# Nanobody Mutations Against a DUF1834 Family Protein, Step by Step

The target is a bacterial DUF1834 family protein; both chains are numbered sequentially from the first residue shown.

Target sequence: MKKRDDIQRICASLRDVVNPLFEGEAKVYYGPEIAKSKEPEVLRLRRQRAHFYWVAVPLGSFSFWELHAGAVVNPDTLRVRLGIHCLASARPACEAFESLKTLCRAQGLEAYYSEAAGESQYVSSEYLAEGPEAVRSIAAGLYKLYDLATKSLFVA

Starting nanobody sequence: DVQLVESGGGVVQPGGSLRLSCVASGYPISELVLGWYRQAPGKEREKVAHIYPSGRTSYADSAKGRFTISRDESKNTVYLQMNSLRPEDTAAYYCRAVSTNTAREYWGQGTLVTVSS

Folding the sequences together gives this model.
């Protein structure tokens, strides 16, 4: 309960700082609000025990569910992972994801990658979300991933 | 910190044109999400146009086809070219910047545009 309140506060702070970067450019998806939906994708994620403590933006012309950049709160440690994420079953999105992963490495956006729940994820940074400056750093990082993807997906 | 200074406002007849300028200091505009907003008396501030570091632009429906946002990196300046002005365009126009390095938001003091017959 108290830990859930801290997680929700971090997510709300991320949303509020992220919104000005993307207003009128891209839709900002707020995980806690998405979790209230009855869409098939949300119901699937609930059955797979996925959490919704994140803020994310869709990339390129892909749907949010196919390819996005996100800031994801770890519910156990309260650390925030920043990265790009694609749905493994979405072939064109996965091809775009591989190109973006290569470009992130070329730009020195160091990370590791992982796979979970039918999705591929490239983590570019991880933060301890303490205070307004950390939240702003995460939001700036999210914009950099979005901008890099925008340049890559429209040029190629 | 980013400082923003708008200029170019004034009084113009319907159908006229104005070009607003906003000089930024403290950051290169290549690192800023830049935009123009406006606020008419008694109304909420509303987006007019954005220009992103990549050069991509977006416009409010009320501005499409009449207004053009642009920038000149050598002068660290963002512009709003306003054509086919109407009385409902009367407002204070504000320059806005969001640093992509810090996510901090900055606003200019505004410049007044009056469109009157």
């Amino acid at each position: 309960m108290k830990k859930r309140d801290d997680i929700q506060r971090i997510c709300a702070s991320l949303r509020d700082v992220v919104n000005p970067l993307f207003e009128g450019e891209a839709k900002v998806y707020y995980g806690p609000e998405i979790a209230k939906s009855k869409e098939p994708e949300v119901l699937r994620l609930r059955r797979q025990r996925a959490h919704f403590y994140w803020v994310a933006v869709p990339l390129g012309s892909f749907s949010f569910w196919e390819l996005h950049a996100g800031a994801v709160v770890n519910p156990d440690t309260l650390r925030v992972r920043l990265g790009i994420h694609c749905l493994a079953s979405a072939r064109p999105a996965c091809e775009a994801f591989e190109s973006l992963k290569t470009l992130c490495r070329a730009q020195g956006l160091e990370a590791y990658y992982s796979e979970a729940a039918g999705e591929s994820q490239y983590v570019s940074s991880e933060y301890l979300a303490e205070g307004p400056e950390a939240v702003r750093s995460i939001a700036a990082g999210l914009y950099k991933l979005y901008d890099l993807a925008t340049k890559s997906l429209f040029v190629a | 910190d980013v400082q923003l200074v708008e200029s170019g406002g004034g009084v113009v007849q319907p159908g006229g044109s104005l070009r607003l300028s906003c000089v930024a200091s403290g950051y290169p505009i290549s690192e800023l999400v830049l935009g123009w907003y406006r606020q008419a008396p008694g109304k909420e501030r509303e987006k007019v146009a954005h220009i992103y570091p990549s050069g991509r632009t977006s416009y409010a429906d009320s501005a499409k086809g009449r207004f053009t946002i642009s920038r000149d990196e050598s002068k660290n300046t963002v512009y709003l070219q306003m054509n086919s002005l109407r009385p409902e365009d009367t407002a204070a126009y504000y320059c806005r910047a969001v640093s992509t390095n810090t996510a901090r938001e900055y606003w200019g003091q505004g410049t007044l545009v009056t469109v009157s017959s």

Every structure and every binding outcome below comes from computation, not from laboratory measurement.

## 1. A103Y

What happens if the small alanine at binder position 103, in CDR3, becomes a large aromatic tyrosine?

Prediction: A103Y scores far below the parent sequence, which here is the starting nanobody and stays in place. In the parent, Ala103 rests against Arg136 on a target helix. With tyrosine there, the model no longer settles on a trustworthy placement, so no new contacts can be read. A likely reason is size: the space beside Arg136 may suit a small side chain and have little room for a ring.

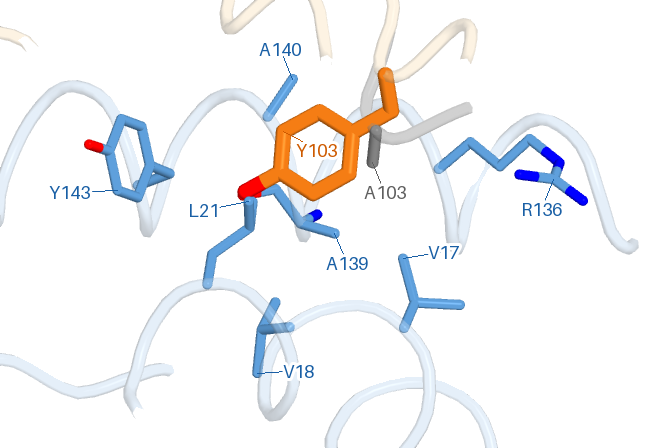
Close-up of A103Y, with the old side chain in gray, the new one in orange and target residues including Leu21, Arg136, Ala140 and Tyr143 in blue. Here and below, any dashes link polar atoms that lie close in one sampled model; a bond that most other predictions lack is treated as absent in the text.

## 2. S58G + V98D

Can the binder give up its serine side chain at position 58, in CDR2, while valine 98, in CDR3, turns into a negatively charged aspartate?

Prediction: computed binding goes down by a wide margin, and the parent sequence is unchanged. Before the step, Ser58 lies against the target's Gly24 and Val98 against its Leu21. Afterwards the model offers no dependable pose for either. Placing a charge where valine met the oily Leu21 is a plausible cause, but the two mutations arrive together, so neither can be blamed on this evidence alone.

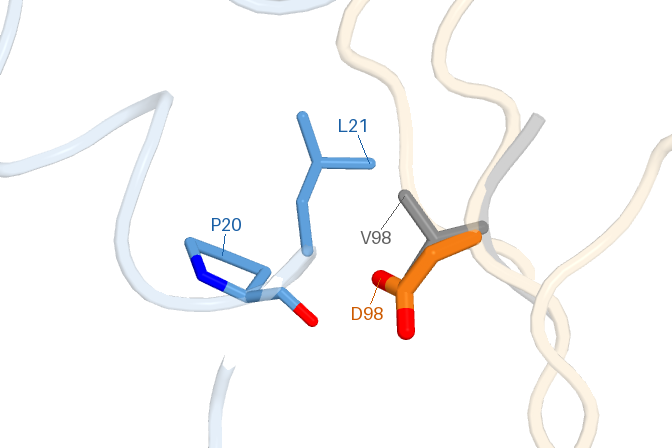
Close-up of V98D laid onto the earlier design's pose, with the target's Pro20 and Leu21.

## 3. N101T

Asparagine 101 sits in CDR3. Does it matter if threonine, shorter but still polar, takes its place?

Prediction: N101T ranks level with the parent sequence, which is kept. Asn101 hydrogen-bonds to the target's Lys144. Thr101 loses that bond and makes only slight contact with Ala140. Since the computed result hardly moves, the Lys144 hydrogen bond probably contributes little on its own, perhaps because a polar group on the surface can bond to water instead.

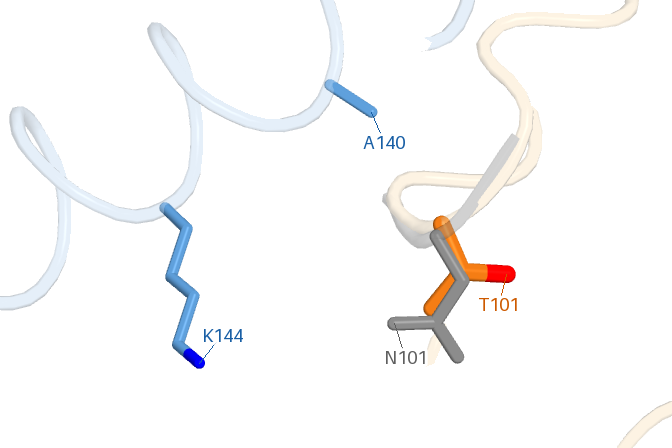
Close-up of N101T, with the target's Ala140 and Lys144.

## 4. T100Y

Threonine 100, also in CDR3, leans on the target's Tyr143. Would an aromatic partner, tyrosine, do the job better?

Prediction: T100Y is predicted to diminish binding greatly, so the parent sequence stands. Thr100 packs against Tyr143 in the parent, yet with Tyr100 the model finds no placement it can trust. Two aromatic rings can stack well, but only if there is room. Here the stiff, bulky ring may simply be hard to accommodate.

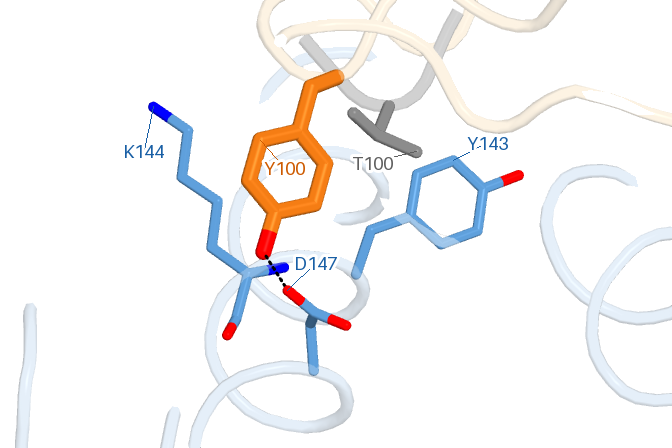
Close-up of T100Y, with the target's Tyr143, Lys144 and Asp147.

## 5. A103L

Back at position 103 in CDR3, what if alanine is replaced by leucine, which is greasy and larger but has no ring?

Prediction: A103L ranks far lower than the parent sequence and is not carried forward. The contact between Ala103 and the target's Arg136 again gives way to a model without a reliable pose. Leucine and tyrosine differ in chemistry but share extra bulk, so the simplest inference is that this position has little tolerance for size.

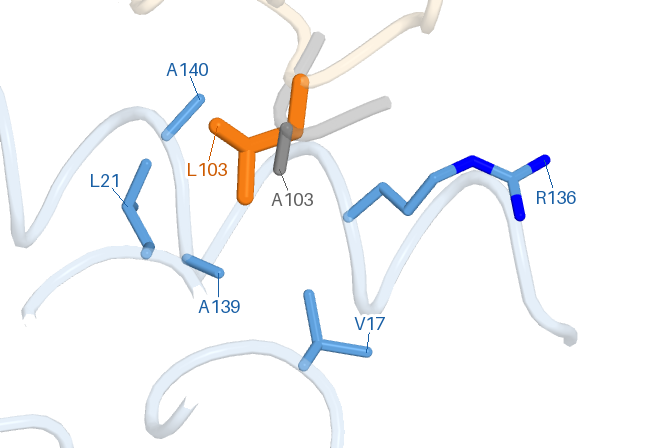
Close-up of A103L, with the target's Val17, Leu21, Arg136, Ala139 and Ala140.

## 6. S58L

Serine 58 in CDR2 is small and polar. How does the larger, nonpolar leucine fare there by itself?

Prediction: S58L scores about the same as the parent sequence, which remains in use. The contact picture is equally quiet, because both Ser58 and Leu58 pack against the target's Gly24. Glycine has no side chain to clash with or to favor a particular partner, which may be why this spot accepts either residue.

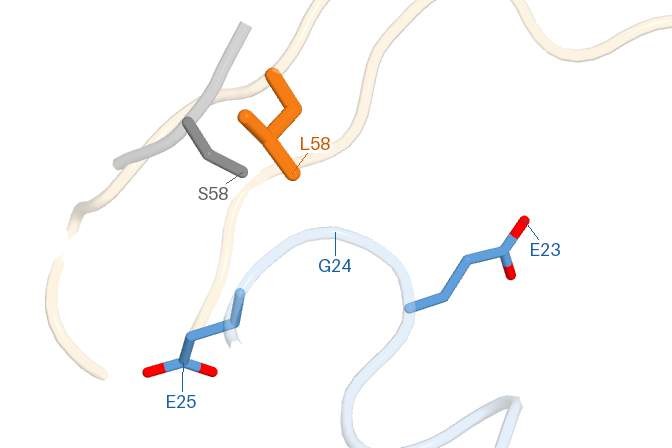
Close-up of S58L, with the target's Glu23, Gly24 and Glu25.

## 7. E105Q

Glutamate 105 lies at the end of CDR3 and has no lasting contact with the target. What does exchanging its negative charge for glutamine's neutral amide do?

Prediction: E105Q is predicted to boost binding, and it joins the parent sequence. Where Glu105 made no steady contact, Gln105 packs against the target's Pro20. The two side chains are almost the same size, so charge is the main difference. A neutral group probably rests more comfortably than a charged one beside a nonpolar proline.

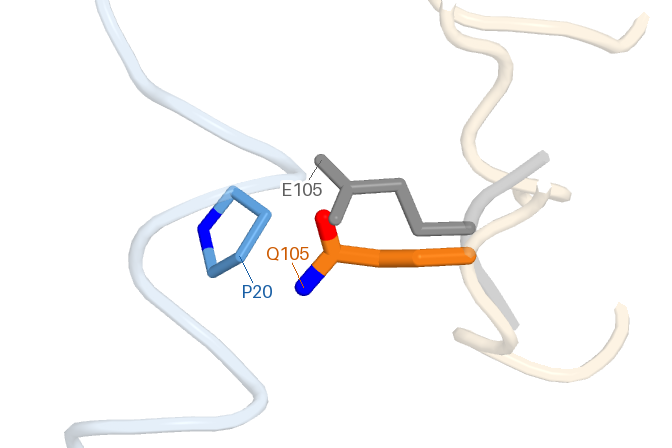
Close-up of E105Q, with the target's Pro20.

## 8. Y52G + P53G

Two neighbors in CDR2, tyrosine 52 and proline 53, both become glycine. Can the loop afford to lose two side chains at once?

Prediction: the pair ranks higher than the parent sequence, and both mutations are carried forward. Tyr52 had hydrogen-bonded to the backbone of Glu23 and packed on Gly24 and Glu25 of the target, while Pro53 made only passing contact with Tyr143. Now Gly52 grazes the same loop, but the backbone of Gly53 hydrogen-bonds to Glu25, and nearby Ser54 gains a bond to Glu25 as well. His50 loses its bond to the backbone of Glu23. Glycine's flexibility may let the loop come into position for these new bonds, though the step cannot say which glycine matters more.

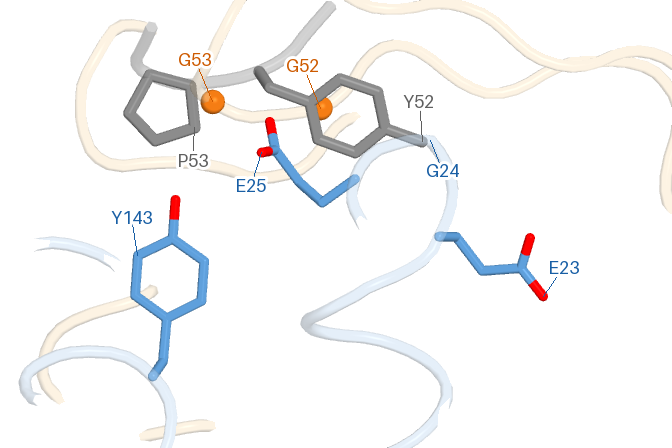
Close-up of Y52G + P53G, with the target's Glu23, Gly24, Glu25 and Tyr143.

## 9. S54E + R56N

Still in CDR2, serine 54 becomes negatively charged glutamate and arginine 56 becomes neutral asparagine. How does this shift in charge suit the target?

Prediction: computed binding goes down sharply, and the parent sequence is retained. Ser54 had hydrogen-bonded to the target's Glu25, and Arg56 had formed a salt bridge with that same residue. Glu54 instead pairs with Lys151 but also lies near Asp147, a like charge, while Asn56 scarcely reaches Glu25. The lost attraction to Glu25 and the new repulsion at Asp147 could both contribute; the paired mutations do not separate them.

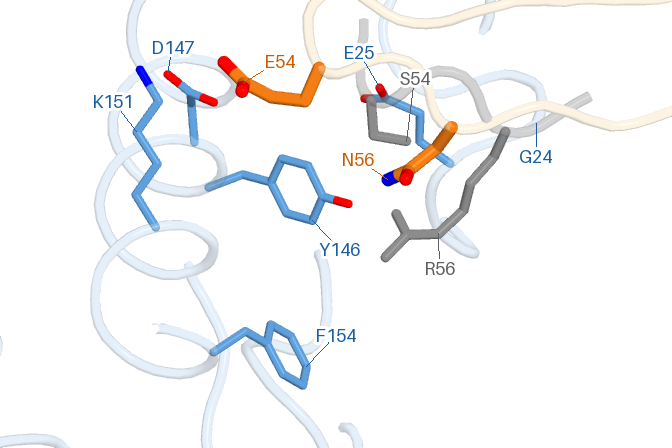
Close-up of S54E + R56N, with the target's Glu25, Tyr146, Asp147 and Lys151.

## 10. T100M

Position 100 in CDR3 comes up again, this time with methionine, a flexible nonpolar chain, in place of threonine. Does that suit the target's Tyr143?

Prediction: T100M scores above the parent sequence and becomes part of it. Both Thr100 and Met100 pack against Tyr143. Around the new side chain, Val33 also comes to rest on Tyr143, and Tyr37 hydrogen-bonds to Glu23. Lys47 trades its salt bridge with Glu23 for a hydrogen bond to that residue's backbone. Methionine is nonpolar yet pliable, so it may cover the aromatic Tyr143 without demanding the space of a rigid ring.

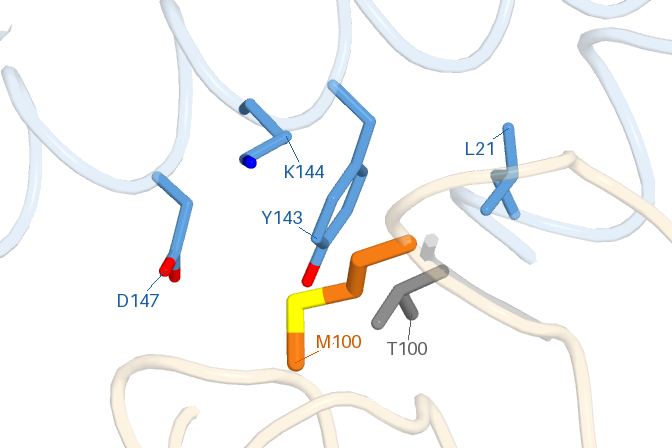
Close-up of T100M, with the target's Leu21, Tyr143, Lys144 and Asp147.

## 11. G53A

In the current parent sequence, the backbone of glycine 53 in CDR2 hydrogen-bonds to the target's Tyr143. What does one added methyl group, from alanine, change?

Prediction: G53A leaves computed binding about where it was, so glycine stays. Ala53 keeps the backbone bond and adds packing on Tyr143, while Met100 picks up contacts with Lys144 and Asp147. These extra touches bring no visible gain. The methyl group is small enough to be tolerated, and its contribution is probably just as small.

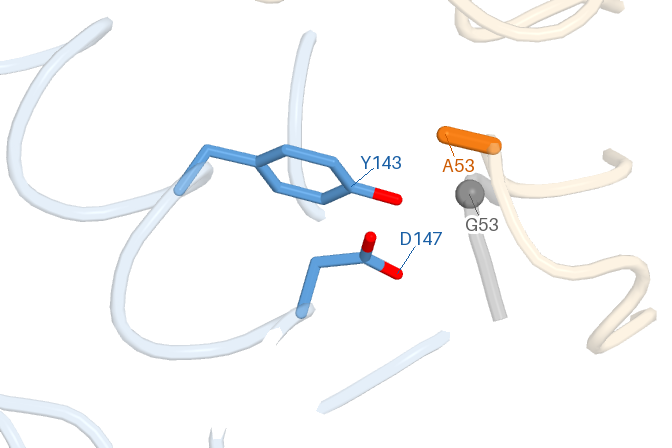
Close-up of G53A, with the target's Tyr143 and Asp147.

## 12. G53K + S54R

What if the same CDR2 stretch receives two long, positively charged side chains, lysine at 53 and arginine at 54?

Prediction: the pair is predicted to diminish binding by a large amount, and the parent sequence is kept. Before the change, the backbones of Gly53 and Ser54 hydrogen-bond to the target's Tyr143 and Asp147 respectively, and Ser54 packs on Lys151. Afterwards no trustworthy pose emerges. Although Asp147 could attract a positive charge, Lys151 would repel it, which may be part of the trouble. The shares of the two mutations remain unknown.

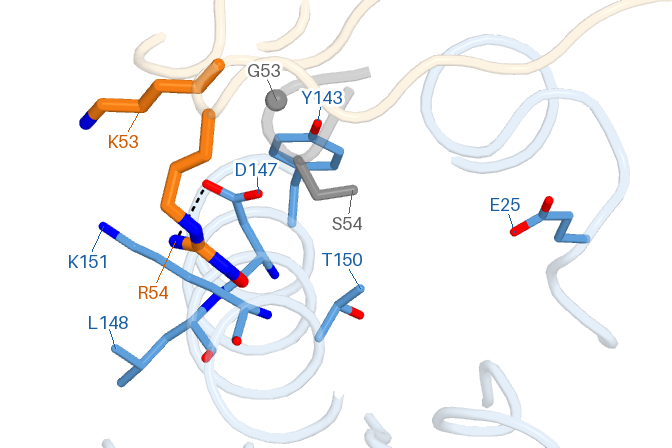
Close-up of G53K + S54R, with the target's Glu25, Tyr143, Asp147 and Lys151.

## 13. V33M

Valine 33, in CDR1, packs on the target's Leu21 and Tyr143. Would the longer methionine improve that nonpolar contact?

Prediction: V33M ranks far below the parent sequence, which does not change. Met33 keeps both contacts and even reaches Glu25, but the bonds around it are reshuffled. Lys47 swaps its bond to the backbone of Glu23 for a salt bridge with that residue. His50 gives up its bonds to Glu25 and to the backbone of Phe22, and bonds to Glu23 instead. Gly53 gains a backbone bond to Glu25. The longer side chain may disturb its neighbors, but the contacts alone do not account for so large a drop.

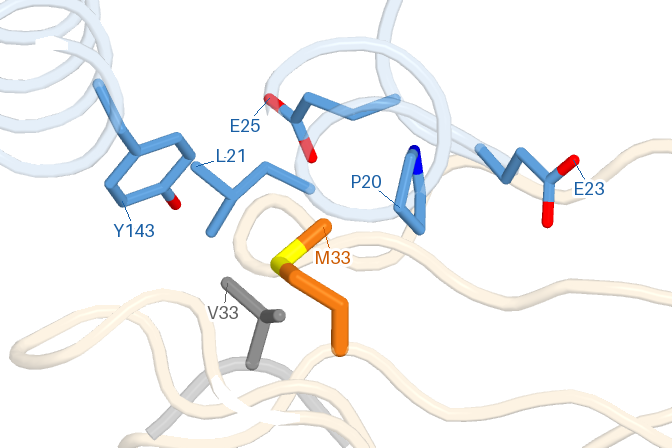
Close-up of V33M, with the target's Pro20, Leu21, Glu23, Glu25 and Tyr143.

## 14. V98M

Valine 98 in CDR3 touches the target's Pro20 and Leu21. Can methionine, also nonpolar but longer, stand in for it?

Prediction: V98M scores roughly level with the parent sequence, and valine is retained. Met98 holds on to both Pro20 and Leu21. Elsewhere, Arg96 loses its salt bridge and packing with Glu23, and Gln105 comes away from Pro20. It is unclear why these losses cost so little. What persists is a nonpolar side chain against a nonpolar patch, which is probably the main need here.

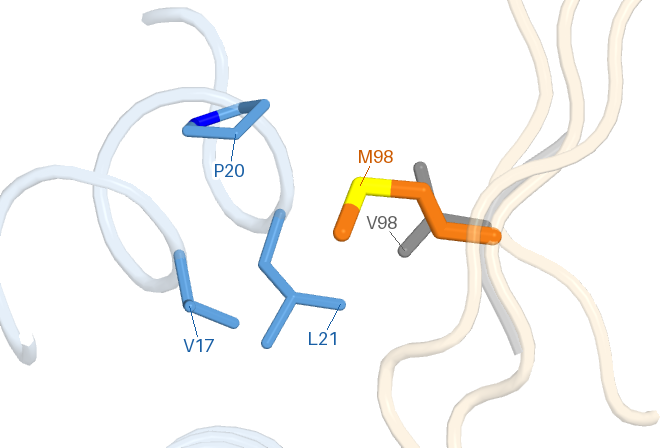
Close-up of V98M, with the target's Val17, Pro20 and Leu21.

## 15. S54V + R96S

Serine 54 in CDR2 becomes nonpolar valine, while arginine 96 in CDR3 is cut back to serine. Can the interface do without both originals?

Prediction: computed binding goes down steeply, and the parent sequence stays as it is. Val54 packs on the target's Thr150 and Lys151, but the backbone bond to Asp147 is gone. Ser96 makes no steady contact, whereas Arg96 had a salt bridge with Glu23, a bond to the backbone of Pro20 and packing on both. His50 also loses its bonds to Glu25 and the backbone of Phe22. Losing the positive charge opposite Glu23 may hurt, but the joint change leaves the cause open.

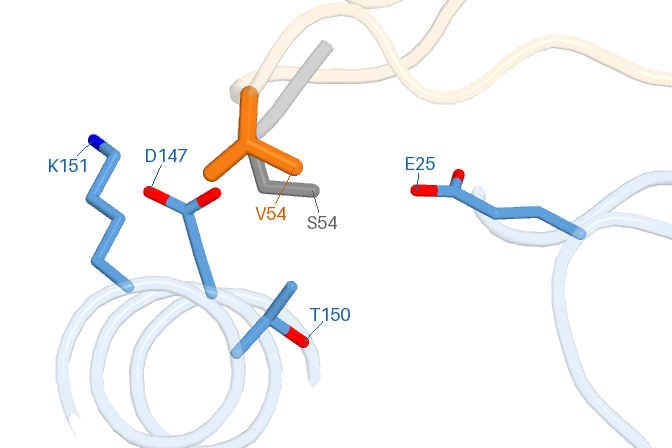
Close-up of S54V, with the target's Glu25, Asp147, Thr150 and Lys151.

## The overall best

The best design carries E105Q, Y52G, P53G and T100M, and is predicted to bind far better than the starting nanobody.

Final nanobody sequence: DVQLVESGGGVVQPGGSLRLSCVASGYPISELVLGWYRQAPGKEREKVAHIGGSGRTSYADSAKGRFTISRDESKNTVYLQMNSLRPEDTAAYYCRAVSMNTARQYWGQGTLVTVSS

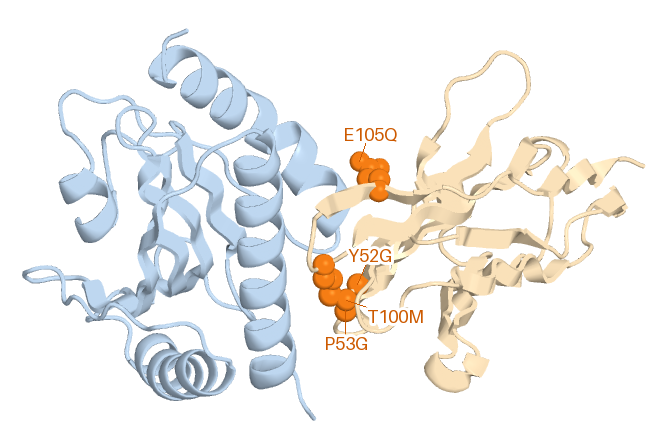
The whole final complex, with the target in pale blue, the binder in pale orange and the side chains that differ from the start as orange spheres.

## What this target wants from a binder

The predictions favor a nonpolar CDR3 surface against the target's Pro20, Leu21 and Tyr143. Position 98 accepts valine or methionine; aspartate appeared only in a failing pair, so avoiding charge there is sensible but not proven. Position 100 favors flexible methionine over threonine, and tyrosine fares badly. Position 103 should stay small, since both larger replacements score far lower. At position 33, valine is strongly preferred to methionine.

Around the acidic Glu23 and Glu25, the predictions favor positive or hydrogen-bonding side chains, such as Arg56, Arg96, Lys47 and His50. The evidence for the two arginines is suggestive only: each was replaced alongside a second mutation, and Arg96's salt bridge vanished in V98M at little cost. Neutral glutamine at 105 is preferred to glutamate, though its contact with Pro20 may not be the whole reason.

In CDR2, glycines at 52 and 53 help as a pair, and alanine at 53 is tolerated. Keeping Ser54 is the cautious choice, because glutamate, arginine and valine there all coincide with large losses, though always beside another mutation. Positions 58 and 101 look more forgiving: leucine and threonine, respectively, change little.

Overall, the predictions advise against bulk at 103, a rigid ring at 100 and casual changes of charge near Glu25, Asp147 and Lys151.